The target is a winged helix-turn-helix transcriptional regulator from Reyranella sp. The site spans its β-strands and the neighbouring loops and helices, and the binder is a nanobody.

Target sequence: MKETKMALELNDDDKVSLDGLIRTVMTVRETDPEMPAQTLYALLEIVKNPGITMIELQNKLNMSSAGTSRVVSRLSQIEKPNVPGLDFVLRSENLMDRRNKIVQPTPKGLAFVRKLLRKL

Starting nanobody: QVQLQESGGGLEQPGGSLRLSCATSGVTGSIHTIGWYRQAPGKQRELVATFIGDVIILYADFVEGRFTISRDNAKNTVYLQMNGLRPEDTAVYYCHAVIRRPGSDEGPNYWGQGTQVTVSS

Predicted starting complex, target first:
């Protein structure tokens, strides 16, 4: 009985690690209290893979193309007309080949992710 | 019209060096990123090194300190100094730029024609 009860409880090391996760989540919420998890996930993938295509990002997120586009717009300078975004990324297209849209982090987006990493 | 013109590719021995240049012209606005990608036969195009904004530099892990990106704003030119070349560095190297437009969630991007780097085995 003792081993079963102890397996359900966090040990002190787990609690320390959990504090890091809590600080990270608090930092995200300071920037955007309503940030969807998929939006944060997309930002982390873009920072990890600068220049990722929208198609590659869509596949990593397991989302529709429309959903992926909305997530990227929220991370961009302008989310929609008259609604500013976070300015963490910049989407771009080649004028000669519009299917080559890529996404790169901005300096602000890189700084934000570095801030998250320091809270872990 | 924004144009990117690469030069400096060629054939080298393992351990050798090359310096790639990318001259830019026709930029109206600010450059968000400018840097280098490469594509080996049968492989996907991959980032090598890029500036983000004025001072932030990213290198791919495979660079391992062997390459250095730099720029000369007076000449509108970005360089890739490639040292310690290995046969696996053989690829077409492309200059790439993204231009930032204020008030837009999108910036146009441009590719150069590419310059071949070949490192003999």
């Amino acid at each position: 009985m003792k081993e079963t009860k102890m397996a359900l409880e966090l040990n002190d090391d787990d609690k320390v690690s959990l504090d890091g996760l809590i600080r990270t989540v608090m930092t995200v919420r300071e920037t955007d209290p309503e940030m969807p998890a998929q939006t944060l996930y997309a930002l982390l993938e873009i920072v990890k893979n600068p220049g990722i295509t929208m198609i590659e990002l869509q596949n990593k997120l397991n989302m529709s193309s429309a959903g992926t586009s909305r997530v990227v717009s929220r991370l961009s300078q302008i989310e929609k007309p008259n609604v500013p975004g976070l300015d963490f990324v910049l989407r771009s297209e080649n004028l000669m080949d519009r299917r080559n849209k890529i996404v790169q982090p901005t300096p602000k987006g890189l700084a934000f992710v570095r801030k998250l990493l320091r809270k872990l | 019209q924004v144009q990117l013109q690469e030069s400096g590719g060629g054939l080298e021995q393992p351990g050798g060096s090359l310096r790639l240049s990318c001259a830019t012209s026709g930029v109206t606005g600010s450059i968000h990123t400018i840097g280098w990608y490469r594509q080996a036969p049968g492989k996907q195009r991959e980032l090598v090194a890029t500036f983000i904004g004025d001072v932030i530099i990213l290198y791919a892990d495979f660079v391992e300190g062997r390459f250095t990106i730099s720029r000369d704003n007076a000449k509108n030119t970005v360089y890739l100094q490639m040292n310690g070349l290995r046969p696996e560095d053989t690829a077409v190297y492309y200059c790439h730029a993204v231009i930032r437009r204020p008030g837009s969630d999108e910036g146009p991007n441009y590719w150069g024609q590419g310059t071949q780097v070949t490192v003999s085995s």

Numbering runs sequentially along each chain, not by an antibody scheme. Initially, the nanobody's CDR3 loop lies along the target strand from Leu90 to Glu93, CDR1 meets target Gln104, and CDR2 covers target Pro50, Pro107 and Leu110. All structures and binding effects here are computed predictions, with none measured at the bench.

Problem. Binder Asn109 lies against target Ser92, Glu93 and Asn94. What does N109R do?

Solution. Predicted binding is weaker. Asparagine hydrogen-bonds to the backbone of target Glu93, and the longer arginine may fit poorly there, though the mutant cannot be placed reliably.

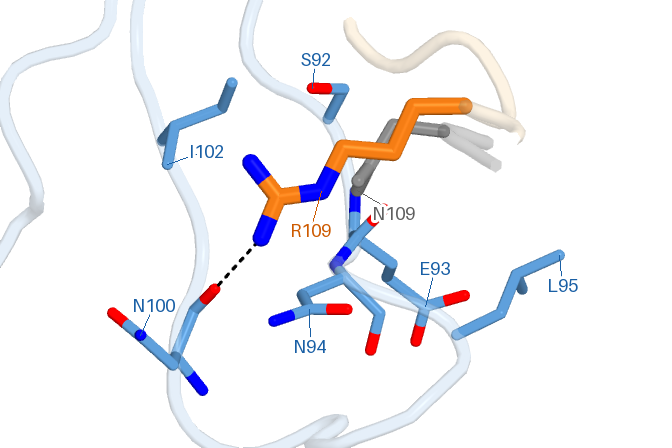
N109R near target Ser92, Glu93 and Asn94, with the old side chain gray, the new one orange and target residues blue. In every panel, a dashed line is a polar contact in that particular model; the text goes by what most predictions agree on, which may be fewer bonds.

Problem. How do R100P, G103F and S104I fare together in CDR3?

Solution. They make predicted binding much weaker. Originally, binder Arg100 forms a salt bridge with target Asp87, while the backbones of binder Gly103 and Ser104 bond to target Gln77. No dependable complex emerges, and no single mutation can be blamed.

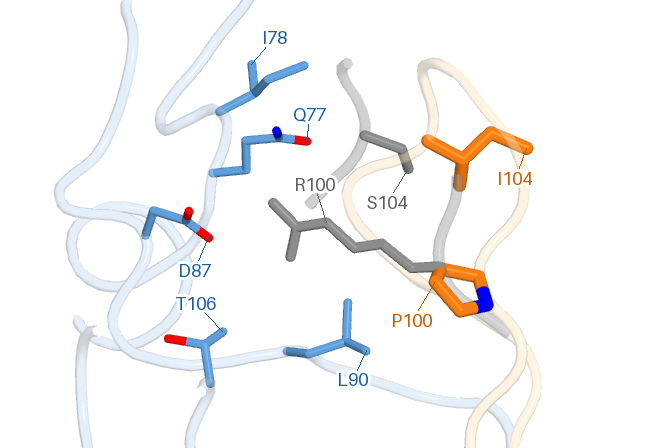
R100P and S104I with target Gln77, Ile78 and Asp87.

Problem. What follows from G107D, also in CDR3?

Solution. Much weaker predicted binding follows. Binder Gly107 pairs backbone to backbone with target Arg91 and Glu93. The mutant's position is uncertain, but a side chain could obstruct that close approach.

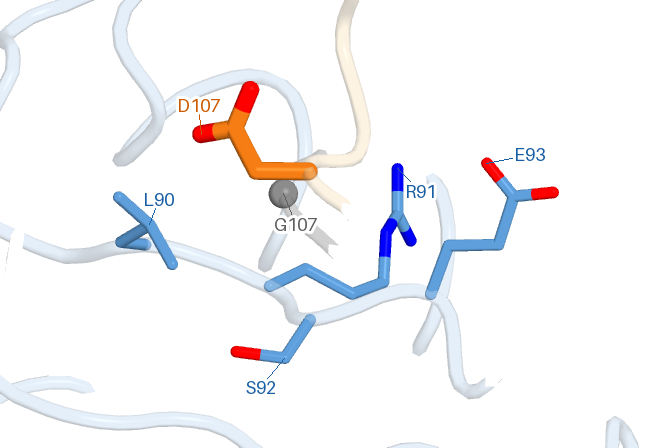
G107D beside target Leu90 through Glu93.

Problem. What about the uncharged G107T?

Solution. Predicted binding is weaker, with no trustworthy placement. Since threonine is neutral, charge alone seems unlikely to explain the trouble here.

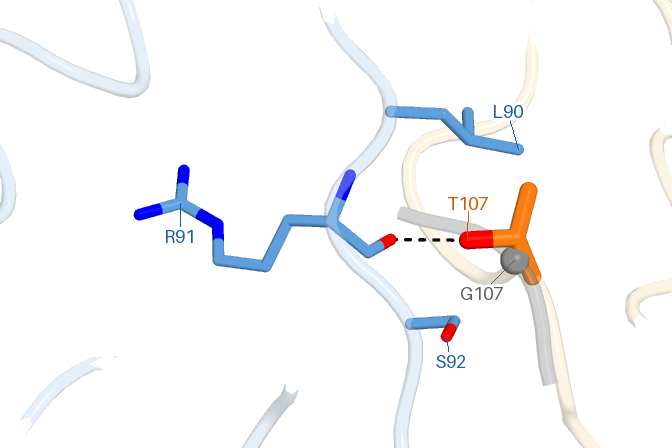
G107T beside target Leu90, Arg91 and Ser92.

Problem. How does G107E, with its longer side chain, compare?

Solution. Binding is predicted to be much weaker. The new contacts are unresolved, but extra reach apparently cannot substitute for glycine's close fit against the strand.

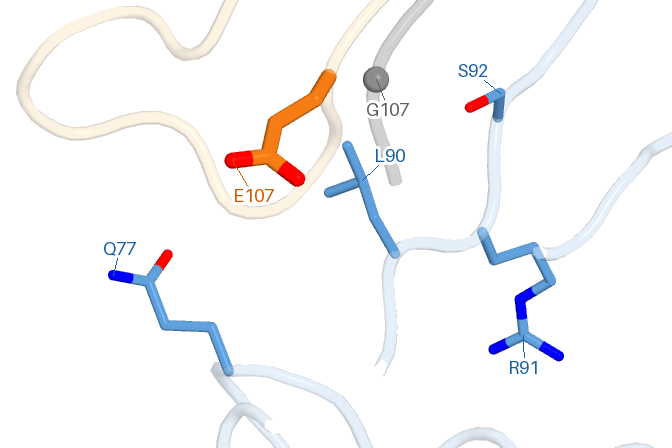
G107E with target Gln77 and Leu90 through Ser92.

Problem. What happens one position along, with P108F?

Solution. Predicted binding becomes much stronger, making this the best design so far. Proline only grazes target Ser92 and Glu93, whereas phenylalanine rests against Glu93 and Leu95, plausibly burying more nonpolar surface. Nearby contacts also change: binder Asn109 reaches target Ile102, while binder Asp105 loses its salt bridge to target Arg91.

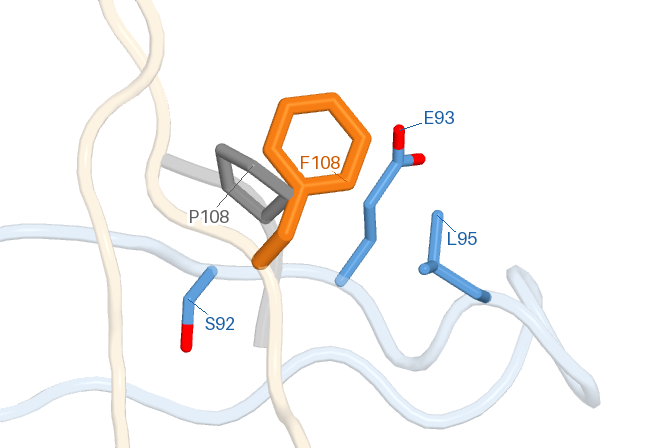
P108F with target Ser92, Glu93 and Leu95.

Problem. Starting from the P108F design, what do T33N, G107A and F108Y do?

Solution. The combination gives weaker predicted binding. Binder Asn33 and Tyr108 preserve their predecessors' contacts. Ala107 touches target Leu90 and Ser92 and keeps the backbone bond to Glu93, but loses the one to Arg91. Binder Glu106 also loses its salt bridge to that arginine. These losses may be responsible, though the mutations are not separated.

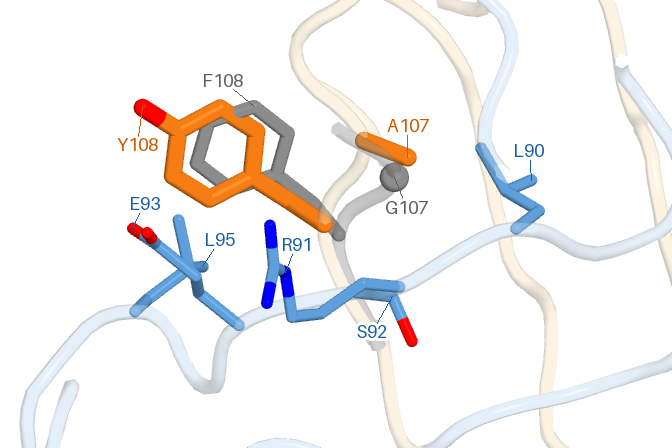
G107A and F108Y with target Arg91, Glu93 and Leu95.

Problem. How does the hydrophobic G107L fare in the P108F design?

Solution. Predicted binding is far weaker, and the complex is poorly defined. Leucine probably crowds the spot where glycine pairs with target Arg91 and Glu93.

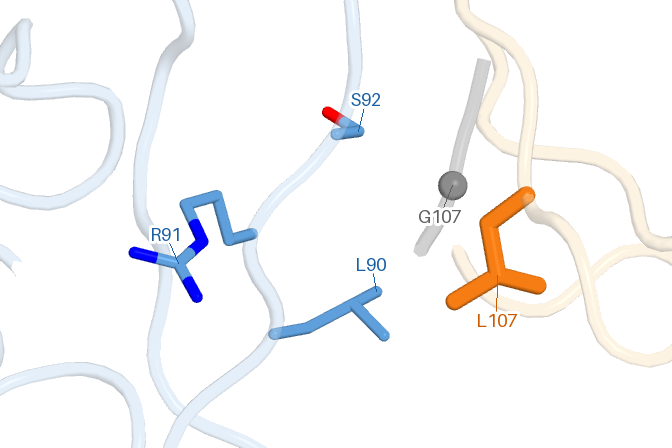
G107L near target Leu90, Arg91 and Ser92.

Problem. In CDR2, binder Leu58 touches target Pro50. What does L58F change?

Solution. Predicted binding is stronger, so L58F joins P108F in the best design so far. Phenylalanine keeps the contact, and binder framework residue Leu47 now meets Pro50 too, although binder Ile52 leaves target Thr106 and Pro107. Aromatic faces stack well on proline rings, which may explain the gain.

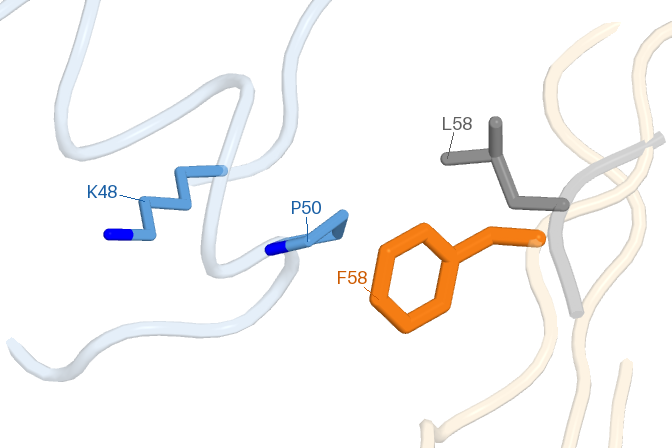
L58F with target Lys48 and Pro50.

Problem. With both phenylalanines present, what does G107L do?

Solution. Once more, predicted binding is much weaker, without a credible arrangement. The gain in CDR2 seemingly cannot offset disturbing glycine's backbone pairing.

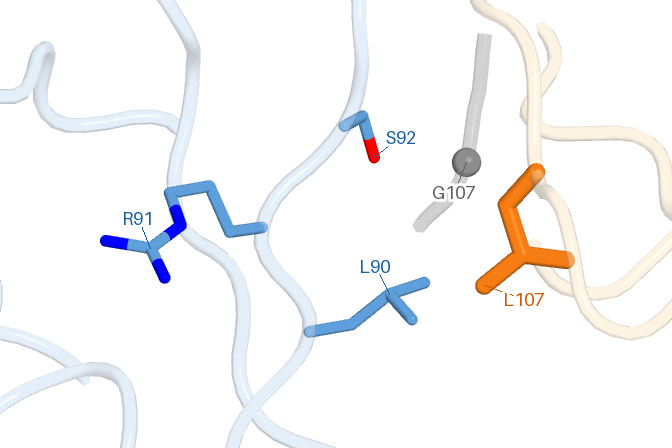
G107L alongside target Leu90 through Ser92.

Problem. In CDR1, binder Thr33 rests on target Gln104. What comes of T33H?

Solution. Weaker predicted binding results. Histidine adds hydrogen bonds to target Gln104 and the Pro105 backbone, but binder His32 loses its own bond to that backbone. The larger residue may displace a useful neighbouring interaction.

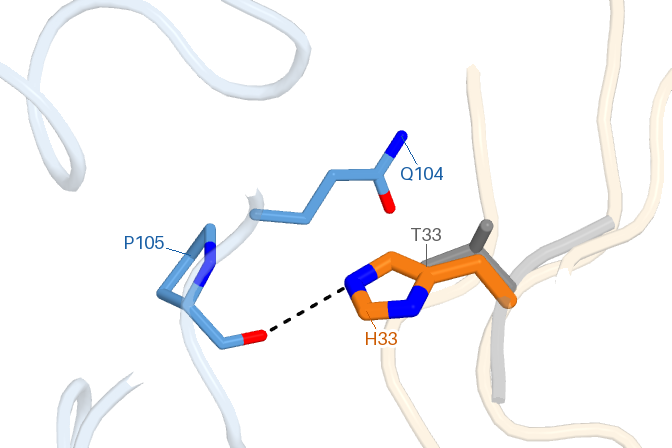
T33H with target Gln104 and Pro105.

Problem. And T33D at the same position?

Solution. Predicted binding is much weaker. Aspartate trades packing against target Gln104 for a hydrogen bond, and the nanobody shifts. Binder His32 loses its bond to target Pro105, and binder Leu47 leaves target Pro50. Partly burying a charge may cost more than the new bond repays.

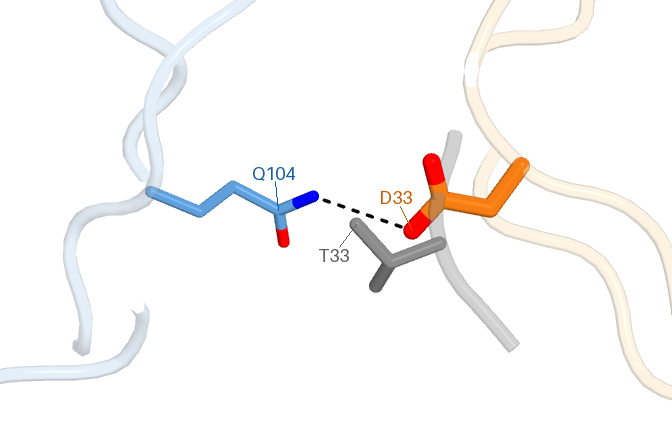
T33D beside target Gln104.

Problem. What is the joint effect of H32M, E106Y and N109I?

Solution. Together they leave predicted binding far weaker. Of histidine's target contacts, methionine keeps only Leu90. Tyrosine touches target Arg91 and Lys101 without glutamate's salt bridges, and isoleucine lacks asparagine's hydrogen bonds to target Ser92, Glu93 and Asn94. Packing seems a poor replacement for these polar links, though each mutation's share is unknown.

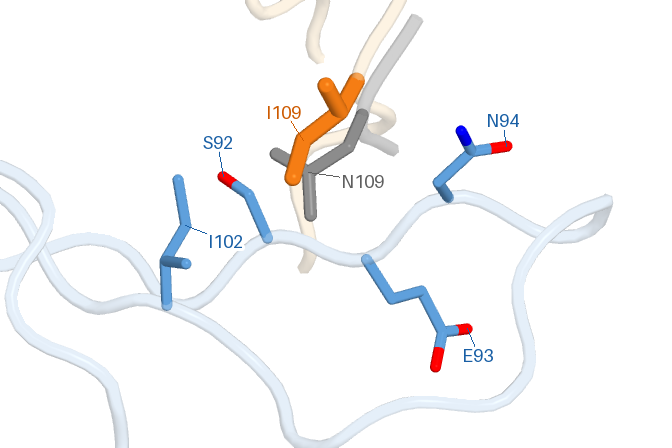
N109I with target Ser92, Glu93, Asn94 and Ile102.

Problem. How does F58D affect the design?

Solution. It makes predicted binding much weaker, with no reliable docking. A small, charged aspartate presumably cannot cover target Pro50 as the aromatic ring does.

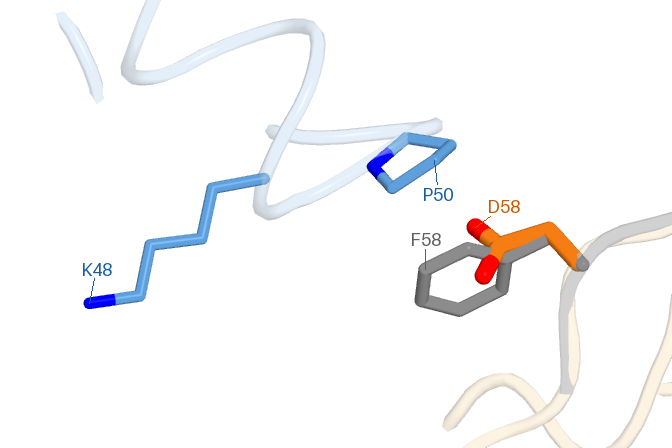
F58D, overlaid on the earlier design's pose, near target Lys48 and Pro50.

Problem. What do R100L, D105N and N109D do together?

Solution. Predicted binding is stronger, and all three enter the best design so far. Binder Leu100 gives up arginine's bond to target Gln77 and scarcely reaches Leu90. Binder Asn105 adds a hydrogen bond to the backbone of target Ile78. Binder Asp109 leaves target Ser92, keeps the Glu93 backbone pairing and bonds to the Asn94 backbone. The new backbone contacts may help, but credit belongs to the set.

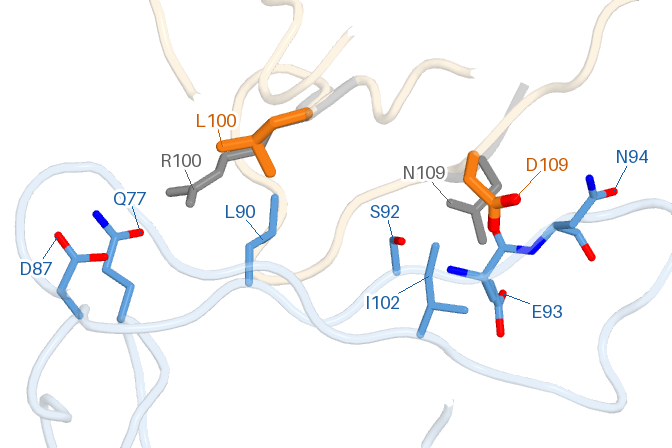
N109D and R100L with target Gln77, Leu90, Glu93 and Asn94.

Problem. Back in CDR1, what does T33P do?

Solution. Binding is predicted to be far weaker, and the mutant's placement is unclear. Proline removes a backbone NH and restricts the chain, possibly distorting the segment that meets target Gln104.

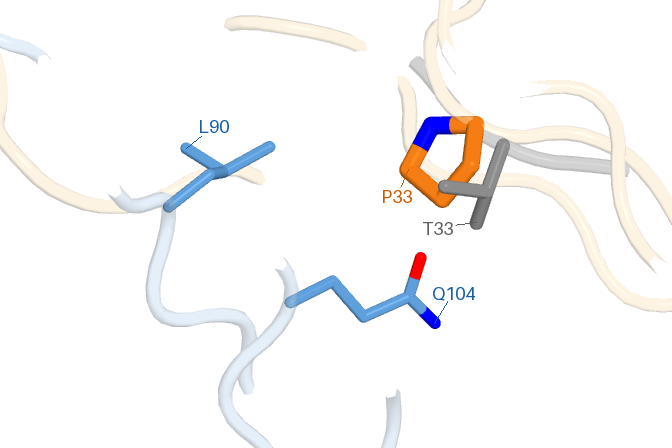
T33P near target Leu90 and Gln104.

Problem. How does a mutant carrying F58L, G107L and D109A fare?

Solution. Its predicted binding is much weaker, with no convincing complex. It removes the ring over target Pro50, the glycine beside target Arg91 and the carboxylate by target Asn94. Given its earlier results, G107L could suffice to explain the drop.

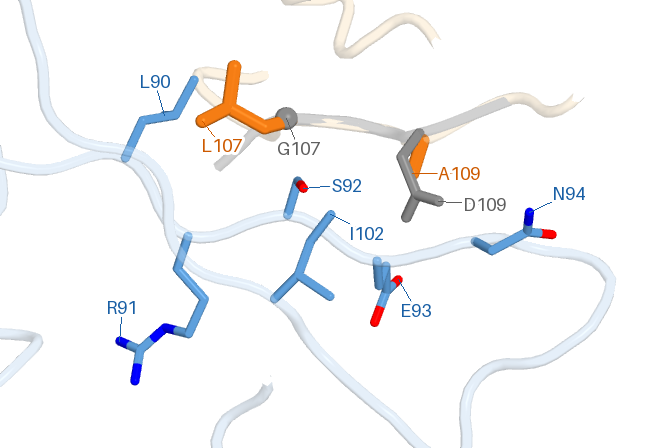
D109A and G107L, overlaid on the earlier design's pose, with target Leu90 through Asn94.

Problem. What about the flexible, unbranched side chain of G107M?

Solution. Predicted binding is again much weaker. The contacts cannot be trusted, but even a flexible chain appears too bulky where glycine meets the target strand.

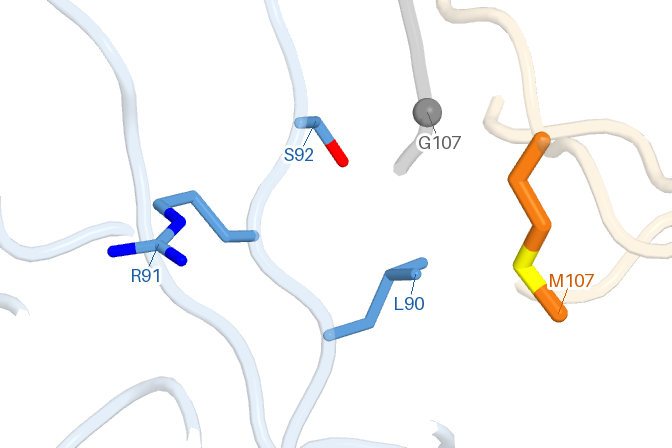
G107M beside target Leu90, Arg91 and Ser92.

The best design overall carries L58F, R100L, D105N, P108F and N109D, and its predicted binding is much stronger than the starting nanobody's.

Final sequence: QVQLQESGGGLEQPGGSLRLSCATSGVTGSIHTIGWYRQAPGKQRELVATFIGDVIIFYADFVEGRFTISRDNAKNTVYLQMNGLRPEDTAVYYCHAVILRPGSNEGFDYWGQGTQVTVSS

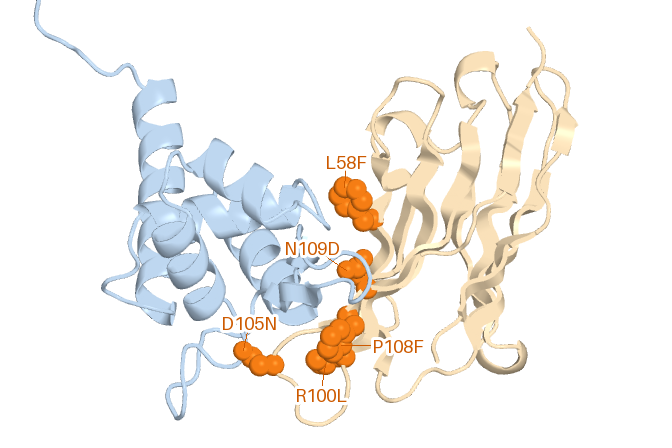
The final complex, with the target pale blue, the binder pale orange and side chains changed from the start as orange spheres.

The predictions favor a CDR3 that pairs its backbone with target Arg91 and Glu93, with glycine at binder position 107. They also favor aromatic packing, with binder Phe108 against target Glu93 and Leu95, and binder Phe58 over target Pro50. Binder Ile52 and Ile56 supply further nonpolar cover around target Leu110.

Around these, the favored binder keeps compact Thr33 on target Gln104, His32 bonded to the target's Pro105 backbone, and Glu106 paired with target Arg91 and Lys101. Short polar residues at binder positions 105 and 109 reach the target backbone, though their benefit appears only in combination with R100L. The changes to avoid are any side chain at binder position 107, arginine at 109, aspartate at 58, and histidine, aspartate or proline at 33.